# Editing a nanobody against FliT

The starting design is a 123-residue nanobody (VHH) modelled against the flagellar protein FliT from Pseudomonas sp. PICF141.

Target sequence: MSKLSALIAEARTGLSIQESISETSWEAIATRCRDEEIADIRERIEALKLELASVEEWDGDAQDEINVAISKFSYLLKLASANA

Starting nanobody: QVQLVETGGGLVQAGGSLRLSCAASGSTSDIRTMGWFRQAPGKEREFVATIRGIDGSTYYADSVKGRFTISRDNGKNMVYLQMHSLKPEDTAIYYCAAFGRIDILTLERLTYWGQGTQVTVSS

The predicted pose of the binder on its target:
């Protein structure tokens, strides 16, 4: 398990499957990201973009969830890059 | 786990109508979208219609627009496909499907399928 995956898993502690990681928790994750985690974030954003390209037109929930995820990881990347 | 059970299939004359029902049971709170797919002999399973849980918005395959209507009851555990103006090319096994949210860390998605119900449209 990558450090980034572990940080995200820690931040999800006590959240239900429907609940989102708070903005404050994303900021906390960012303070603990180094070069390896920053590279990992970039790879995840690219993987999400590829997944979005394959989503069927009828699947608006998937489209919405992936776009939100891209936005959140892009925000995390900005914060983590500023802290590094 | 989610179980899906379809009912309402059968034999109908071209131009006729039929209503399919799908009952969902189990961990239904995880379901985000429900829909109908169909598979004719020798063909791949194809999309027919979906309805989103969050806002009730619907999406239809071009081949069924204006003829089929997807709906759900207030409890969100039943989904229906009202079919009108049926054609022989609508003959297929119709599957109810349910889709959960995407896990943005793994890109996995819980997907559930019913056993299917046969619709046969004779000319």
């Amino acid at each position: 398990m990558s450090k980034l995956s572990a940080l995200i898993a820690e931040a999800r502690t006590g959240l239900s499957i429907q609940e989102s990681i708070s903005e404050t928790s994303w900021e906390a994750i960012a303070t603990r990201c180094r070069d390896e985690e920053i590279a990992d974030i970039r790879e995840r954003i690219e993987a999400l973009k590829l997944e979005l390209a394959s989503v069927e037109e009828w699947d608006g929930d998937a489209q919405d969830e992936i776009n939100v995820a891209i936005s959140k990881f892009s925000y995390l990347l900005k914060l983590a890059s500023a802290n590094a | 786990q989610v179980q899906l059970v379809e009912t309402g299939g059968g034999l109908v004359q071209a131009g006729g109508s039929l209503r399919l029902s799908c009952a969902a049971s189990g961990s239904t709170s995880d379901i985000r979208t429900m829909g109908w797919f169909r598979q004719a002999p020798g063909k791949e399973r194809e999309f027919v219609a979906t309805i989103r849980g969050i806002d009730g918005s619907t999406y239809y395959a071009d081949s069924v627009k204006g003829r089929f209507t997807i709906s759900r009851d207030n409890g969100k555990n039943m989904v229906y496909l009202q079919m009108h103006s049926l054609k022989p090319e609508d003959t297929a096994i119709y599957y109810c499907a349910a889709f959960g949210r995407i896990d943005i860390l793994t890109l996995e998605r819980l997907t559930y399928w019913g056993q299917g119900t046969q619709v046969t449209v004779s000319s």

Numbering runs sequentially along each chain, without an antibody scheme. All structures here are computed, and each binding change reflects how a structure predictor rates the variant's interface, not a measurement.

The nanobody's framework and CDR loops gather around Trp58, in a loop of FliT. Its arginines meet the target's nearby acidic residues, while CDR3 lays hydrophobic side chains against the helices. Each round edits the best design so far, called the parent.

## Round 1: R52Y, Y59V and R109H

The binder's Arg52 forms salt bridges with FliT's Asp61 and Asp64, its Tyr59 hydrogen-bonds to FliT's Glu57 and lies against Trp58, and its Arg109 pairs with FliT's Asp59. How do these edits affect binding?

Very negatively, the prediction says. The variant finds no convincing placement. Losing positive charge beside an acidic patch is a plausible cause, though no single edit can be blamed.

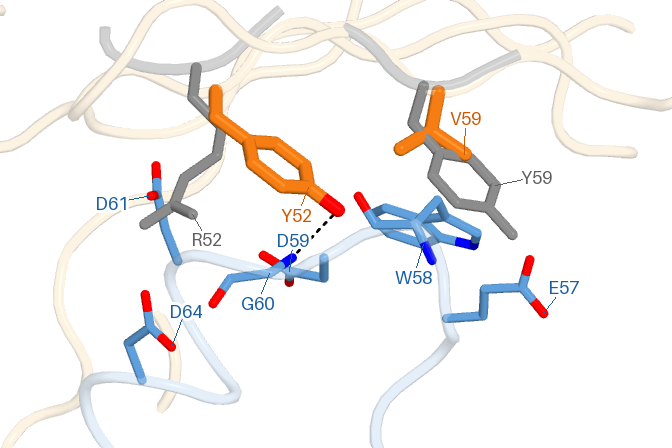
R52Y and Y59V near FliT's Glu57, Trp58, Asp61 and Asp64, with old side chains gray, new ones orange and target residues blue. These views use one predicted model apiece and draw its polar contacts as dashes; the text goes by what most predictions agree on, which may be fewer bonds.

## Round 2: R101E

Arg101 in CDR3 hydrogen-bonds to the target's backbone at Ile17 and Gln18. Is the nanobody a worse binder after R101E?

Yes, it is predicted to bind worse. The pose shifts, and the new glutamate rests against FliT's Glu65. It cannot donate those hydrogen bonds, and the like charges probably repel.

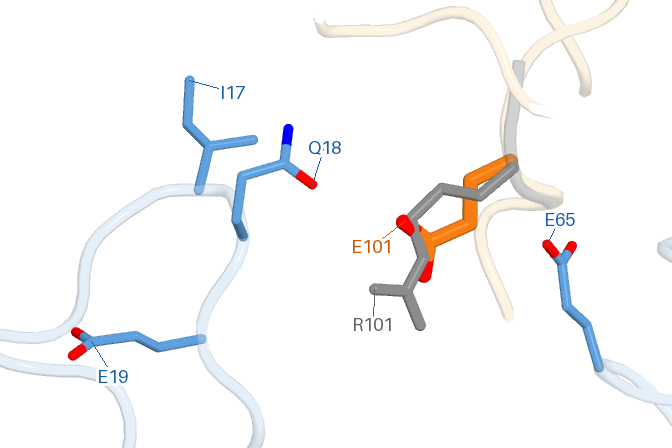
R101E with FliT's Ile17, Gln18 and Glu65.

## Round 3: I102L and I104V

In CDR3, Ile102 touches the target's Ile66 and makes a backbone hydrogen bond to Glu65, while Ile104 sits on the target's Ala69. Is this variant worth pursuing?

Yes, predicted binding improves, and it becomes the parent. Leu102 gives up the hydrogen bond but contacts FliT's Ala62 and Ile66, and Val104 contacts FliT's Glu65 and Ala69. The binder's Leu105 now reaches Phe73, and its Arg101 meets Glu65. Together, the reshaped side chains seem to seat the loop better on the helix.

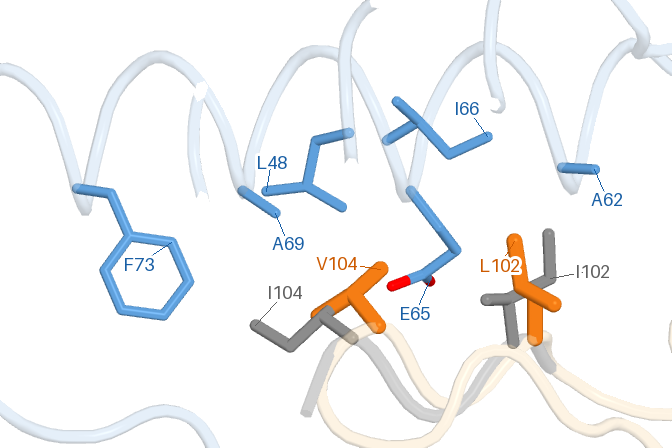
I102L and I104V beside FliT's Ala62, Glu65, Ile66 and Ala69.

## Round 4: F99P, L102I and V104I

Phe99 in CDR3 leans on the target's Trp58, while Leu102 and Val104 line the helix from Ala62 to Ala69. Does this variant retain less affinity than the parent?

Yes, it is expected to retain less. Pro99 still touches Trp58 and Ile102 regains its backbone bond, but Ile104 only grazes FliT's Trp26 and Phe73. The binder also loses Leu105's contact with Phe73 and Tyr59's bond to Glu57. Undoing round 3 could explain the drop, so proline's share is unknown.

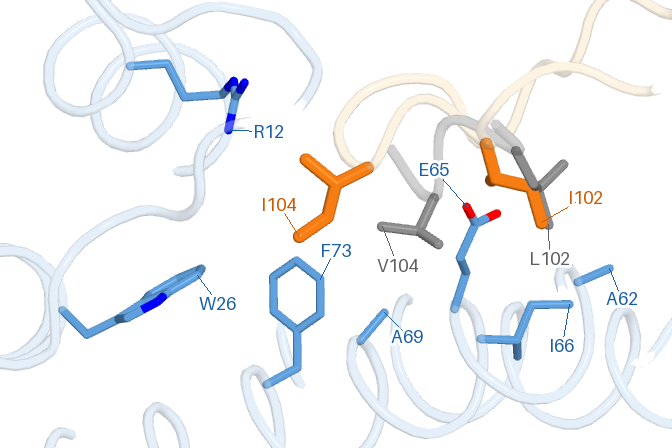
L102I and V104I with FliT's Trp26, Ile66, Ala69 and Phe73.

## Round 5: F99R and L105R

The binder's Phe99 contacts FliT's Trp58, and its Leu105 nestles against FliT's Ile8 and Phe73. Does binding get worse or better?

Far worse, by prediction, with no reliable pose. Both edits put a charge at a hydrophobic contact, where shedding water is probably too costly.

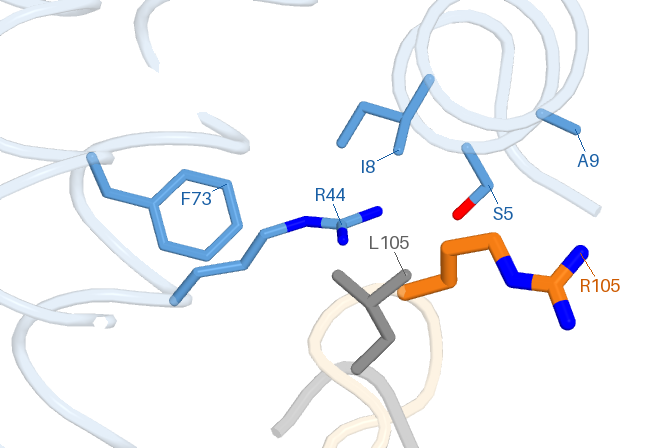
L105R near FliT's Ile8, Arg44 and Phe73.

## Round 6: R32L, T33F and R109N

In CDR1, Arg32 lies against the target's Asp61 and Thr33 hydrogen-bonds to it. Arg109 in CDR3 pairs with the target's Asp59. What is the impact on binding?

Strongly negative in the model, which cannot place the variant with confidence. The edits remove charge and add greasy side chains beside aspartates, likely leaving those acids poorly partnered.

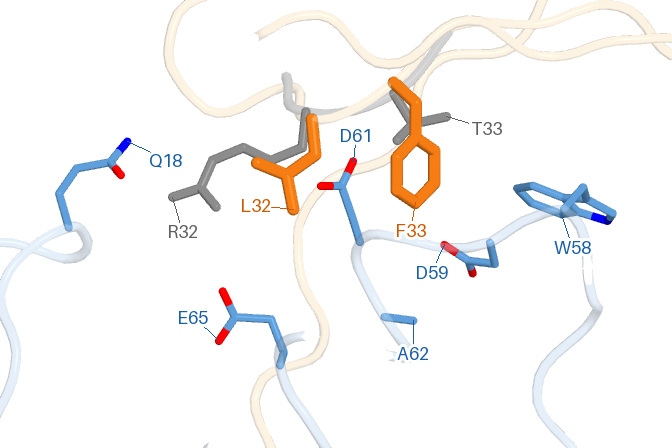
R32L and T33F near FliT's Trp58, Asp61 and Glu65, with the variant laid onto the parent's pose.

## Round 7: D55S, R101K and E108S

The binder's Asp55 and Glu108 make no lasting target contact. Its Arg101 bonds to the backbone of FliT's Ile17 and forms a salt bridge with Glu65. Is this a worse binder than the parent?

No, predicted binding is about the same, and the parent stays. Neither serine engages the target. Lys101 lies against Glu65 without arginine's bonds, so keeping the positive charge may be enough.

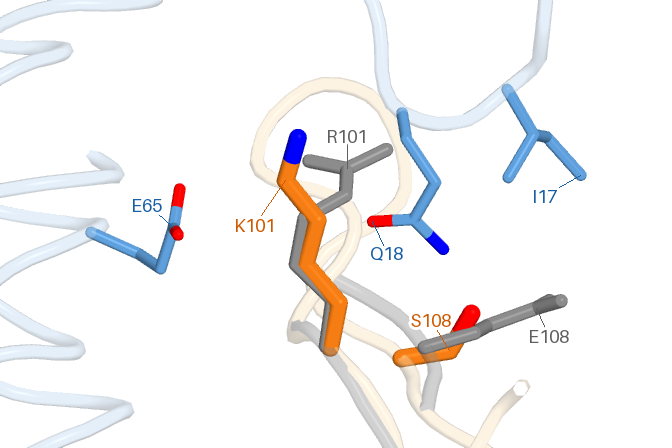
R101K and E108S, with FliT's Ile17, Gln18 and Glu65.

## Round 8: E108S

Here the only edit is to Glu108, a CDR3 residue with no steady partner on FliT. Is it worth pursuing?

Not for binding, which is computed to be essentially unchanged. Serine makes no steady contact either, and the edit is set aside.

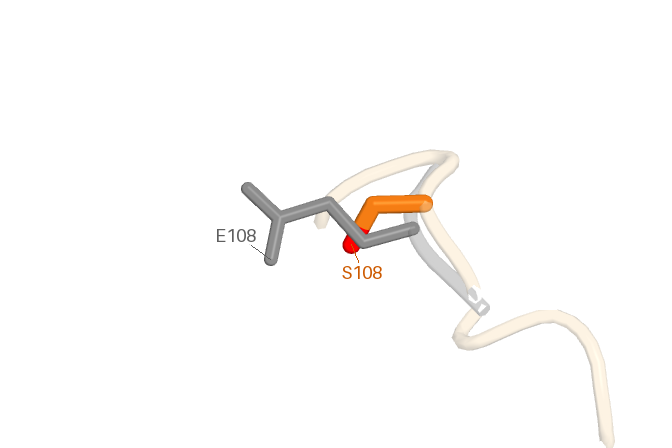
E108S, with no target residue close enough to draw.

## Round 9: T33R and Y59H

Thr33 in CDR1 hydrogen-bonds to the target's Asp61, and Tyr59 in CDR2 engages the target's Glu57 and Trp58. Does the variant hold less affinity?

Yes, less is predicted. Arg33 touches Trp58 and forms a salt bridge with Asp61, but His59 keeps only Trp58. The binder's Arg52 also loses FliT's Gly60 and Asp64. The added arginine may crowd it, and histidine may be too short to reach Glu57.

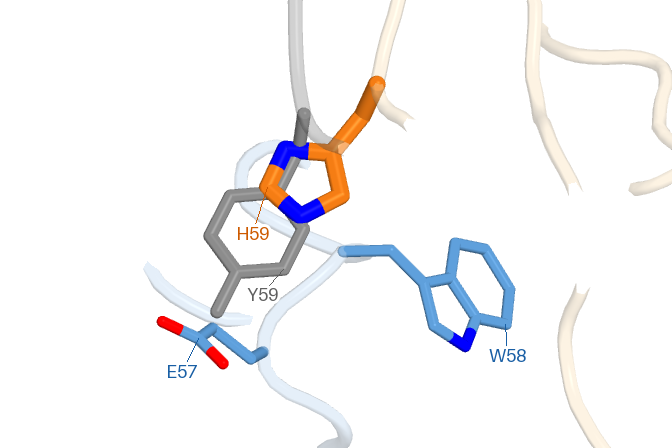
Y59H beside FliT's Glu57 and Trp58.

## Round 10: R52H, L105V and R109N

The binder's Arg52 and Arg109 pair with FliT's aspartates, and its Leu105 touches FliT's Ile8 and Phe73. Which way does binding move?

Sharply down, according to the prediction, and no dependable pose emerges. Histidine and asparagine are poor substitutes in salt bridges, and valine has less reach than leucine. Any of these could contribute.

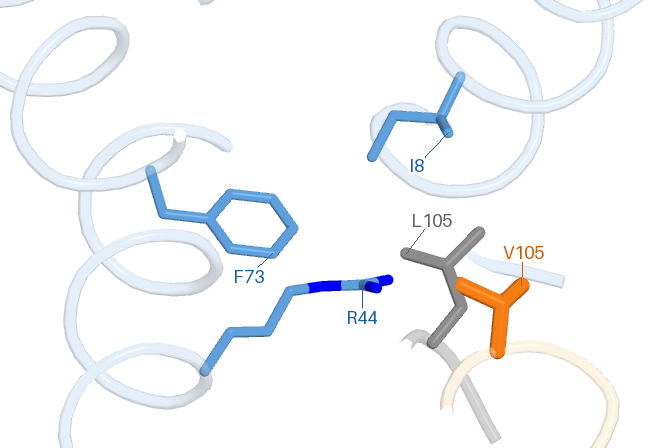
L105V near FliT's Ile8, Arg44 and Phe73, with the variant laid onto the parent's pose.

## Round 11: R101K, E108S and L110F

Arg101 engages the target's Ile17 and Glu65, while its CDR3 neighbors Glu108 and Leu110 have no steady target contact. How would you describe the impact?

Positive, the model suggests, and all three edits carry forward. Lys101 rests on Glu65, while Ser108 and Phe110 stay off the target. The first two edits appeared in the neutral round 7, which points toward L110F. The contacts don't explain the gain, though the ring might steady CDR3.

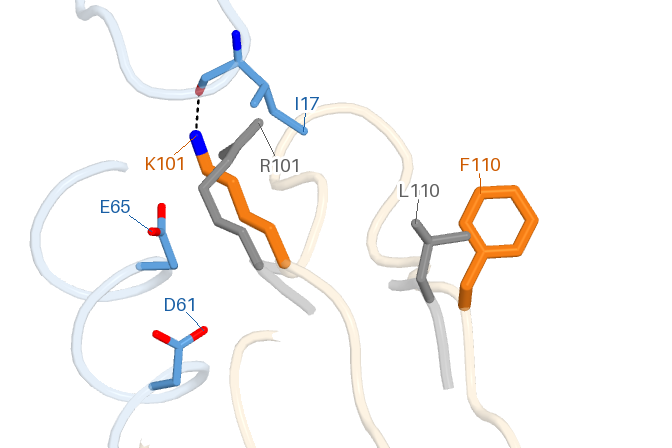
R101K and L110F, with FliT's Ile17, Asp61 and Glu65.

## Round 12: G53R

Gly53 in CDR2 has no regular contact with FliT. Does the nanobody bind worse with arginine here?

No, it is predicted to bind better, and this becomes the parent. Arg53 has no regular contact either, so the reason is uncertain. It may add longer-range attraction to the acidic surface, or stiffen the loop by replacing glycine.

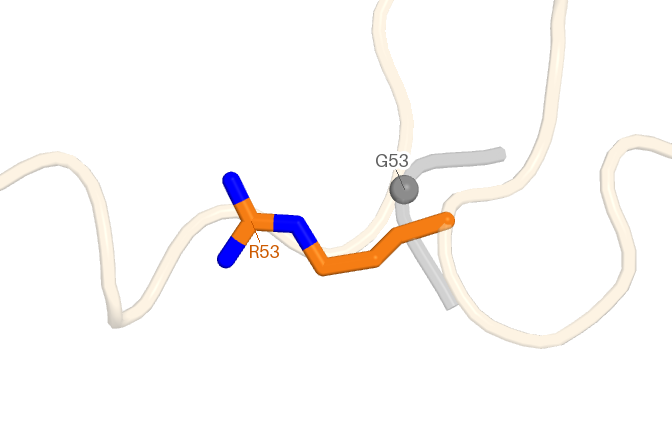
G53R, with no target residue near enough to show.

## Round 13: R52I, F99Y and K101P

The binder's Arg52 bridges FliT's Asp61 and Asp64, its Phe99 touches Trp58, and its Lys101 now bonds to the backbone of FliT's Ile17 while lying against Glu65. Is the combination worth pursuing?

No, predicted binding is far worse, and the pose is unresolved. Two positive charges disappear, and proline may distort CDR3. The milder tyrosine edit cannot be judged separately.

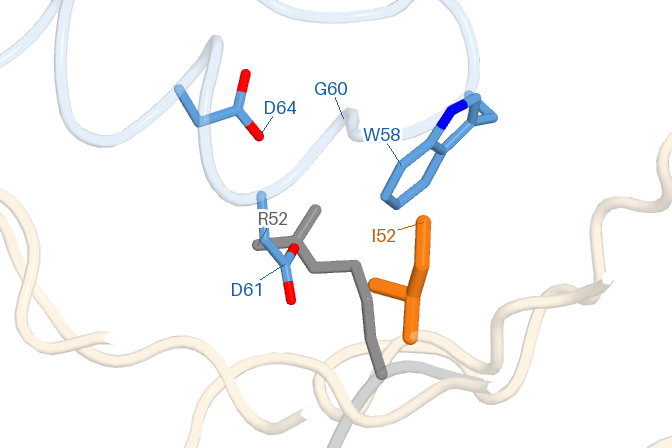
R52I with FliT's Trp58, Gly60, Asp61 and Asp64.

## Round 14: S29A, L107I and R109Y

Ser29 in CDR1 has no steady contact in this parent. In CDR3, Leu107 touches the target's Glu51 and Arg109 pairs with the target's Asp59. Is less affinity retained?

Yes, much less is predicted, with no trustworthy placement. The other two edits are chemically modest, making the loss of Arg109's salt bridge the leading suspect.

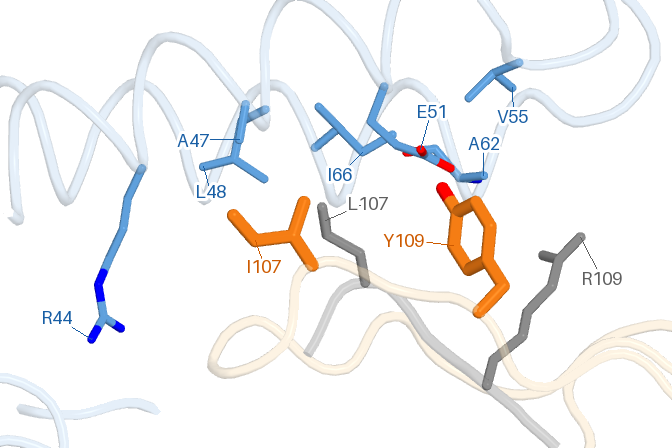
L107I and R109Y, with FliT's Leu48, Glu51, Val55 and Ile66.

## Round 15: Y59D and L102I

Tyr59 in CDR2 contacts the target's Glu57 and Trp58, and Leu102 in CDR3 contacts the target's Ala62 and Ile66. Does binding get better or worse?

Worse, the model predicts. The binder's new Asp59 keeps Trp58 but loses Glu57, while Ile102 keeps its partners and adds Glu65. An acid beside an acidic loop seems the likelier problem, although the edits are not separated.

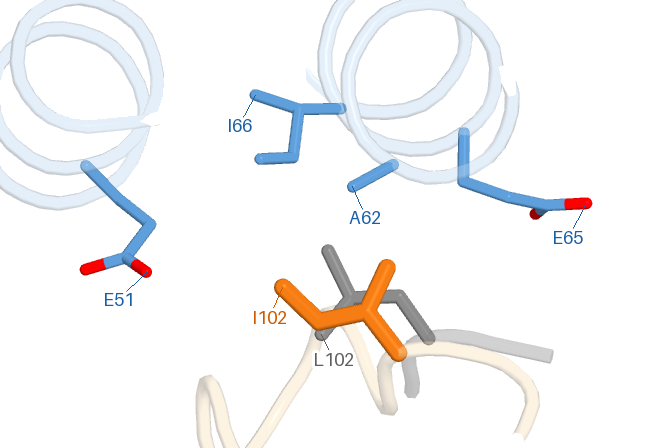
L102I beside FliT's Ala62, Glu65 and Ile66.

## Round 16: R52S

Arg52 in CDR2 lies across the target's Gly60 and Asp61, with salt bridges to Asp61 and Asp64. What does serine do to binding?

The predicted effect is negative. Ser52 makes no steady contact, and a hydrogen bond gained between the binder's Thr50 and the backbone of FliT's Trp58 does not compensate. This lone edit shows that Arg52 matters, presumably for its charge and reach.

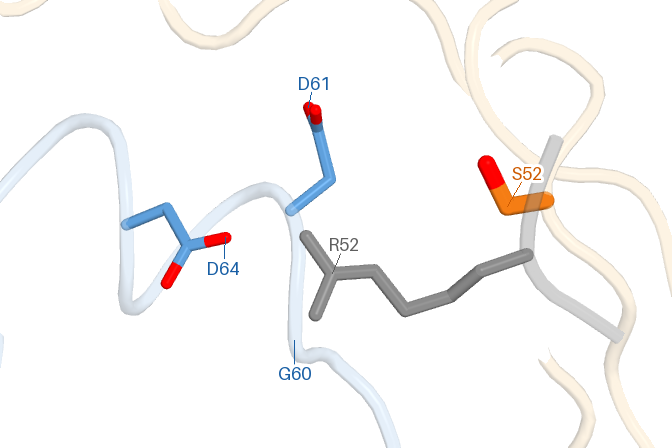
R52S with FliT's Gly60, Asp61 and Asp64.

## Round 17: K101M

Lys101 in CDR3 bonds to the backbone of the target's Ile17 and rests on Glu65. Is the methionine variant a worse binder?

Yes, far worse by prediction. Met101 still touches Glu65, but the backbone bond is gone, and the binder's Arg32 loses a salt bridge with FliT's Asp61. Methionine is similar in length to lysine but uncharged. Taken with the arginine and glutamate results, this suggests the site needs a positive hydrogen-bond donor.

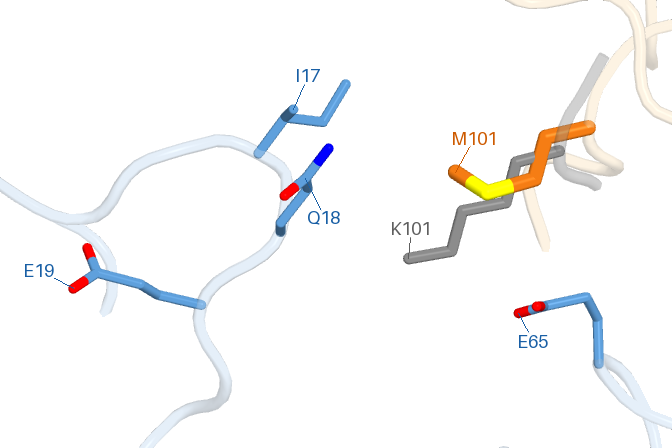
K101M with FliT's Ile17, Gln18 and Glu65.

## What FliT wants from a binder

The best design is the round 12 variant, carrying G53R, R101K, I102L, I104V, E108S and L110F. Its modelled interface is confident, and its predicted binding is far better than the starting design's.

Final nanobody: QVQLVETGGGLVQAGGSLRLSCAASGSTSDIRTMGWFRQAPGKEREFVATIRRIDGSTYYADSVKGRFTISRDNGKNMVYLQMHSLKPEDTAIYYCAAFGKLDVLTLSRFTYWGQGTQVTVSS

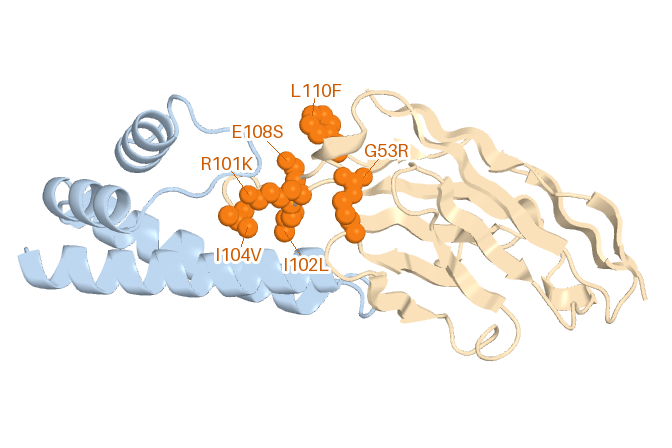
The final complex, with FliT pale blue, the nanobody pale orange and side chains that differ from the start as orange spheres.

The predictions favor positive side chains facing FliT's acids: Arg32 at Asp61 and Glu65, Arg52 at Asp61 and Asp64, lysine or arginine at 101 near Ile17 and Glu65, and Arg109 at Asp59. Single edits support positions 52 and 101. Every variant lacking Arg109 loses its pose, but each carries other edits too.

They also favor an aromatic pocket for the target's Trp58, built from the binder's Phe37, Phe47, Tyr59 and Phe99 with Thr50 alongside, and with Tyr59 also bonding to FliT's Glu57. Against the helices, they favor aliphatic side chains in CDR3: Leu102 paired with Val104, then Leu105 and Leu107. Beyond direct contact, Arg53 and probably Phe110 help, while E108S alone is neutral.

What they disfavor is removing positive charge at the acidic patch, placing acids beside it, or putting charges into the hydrophobic contacts.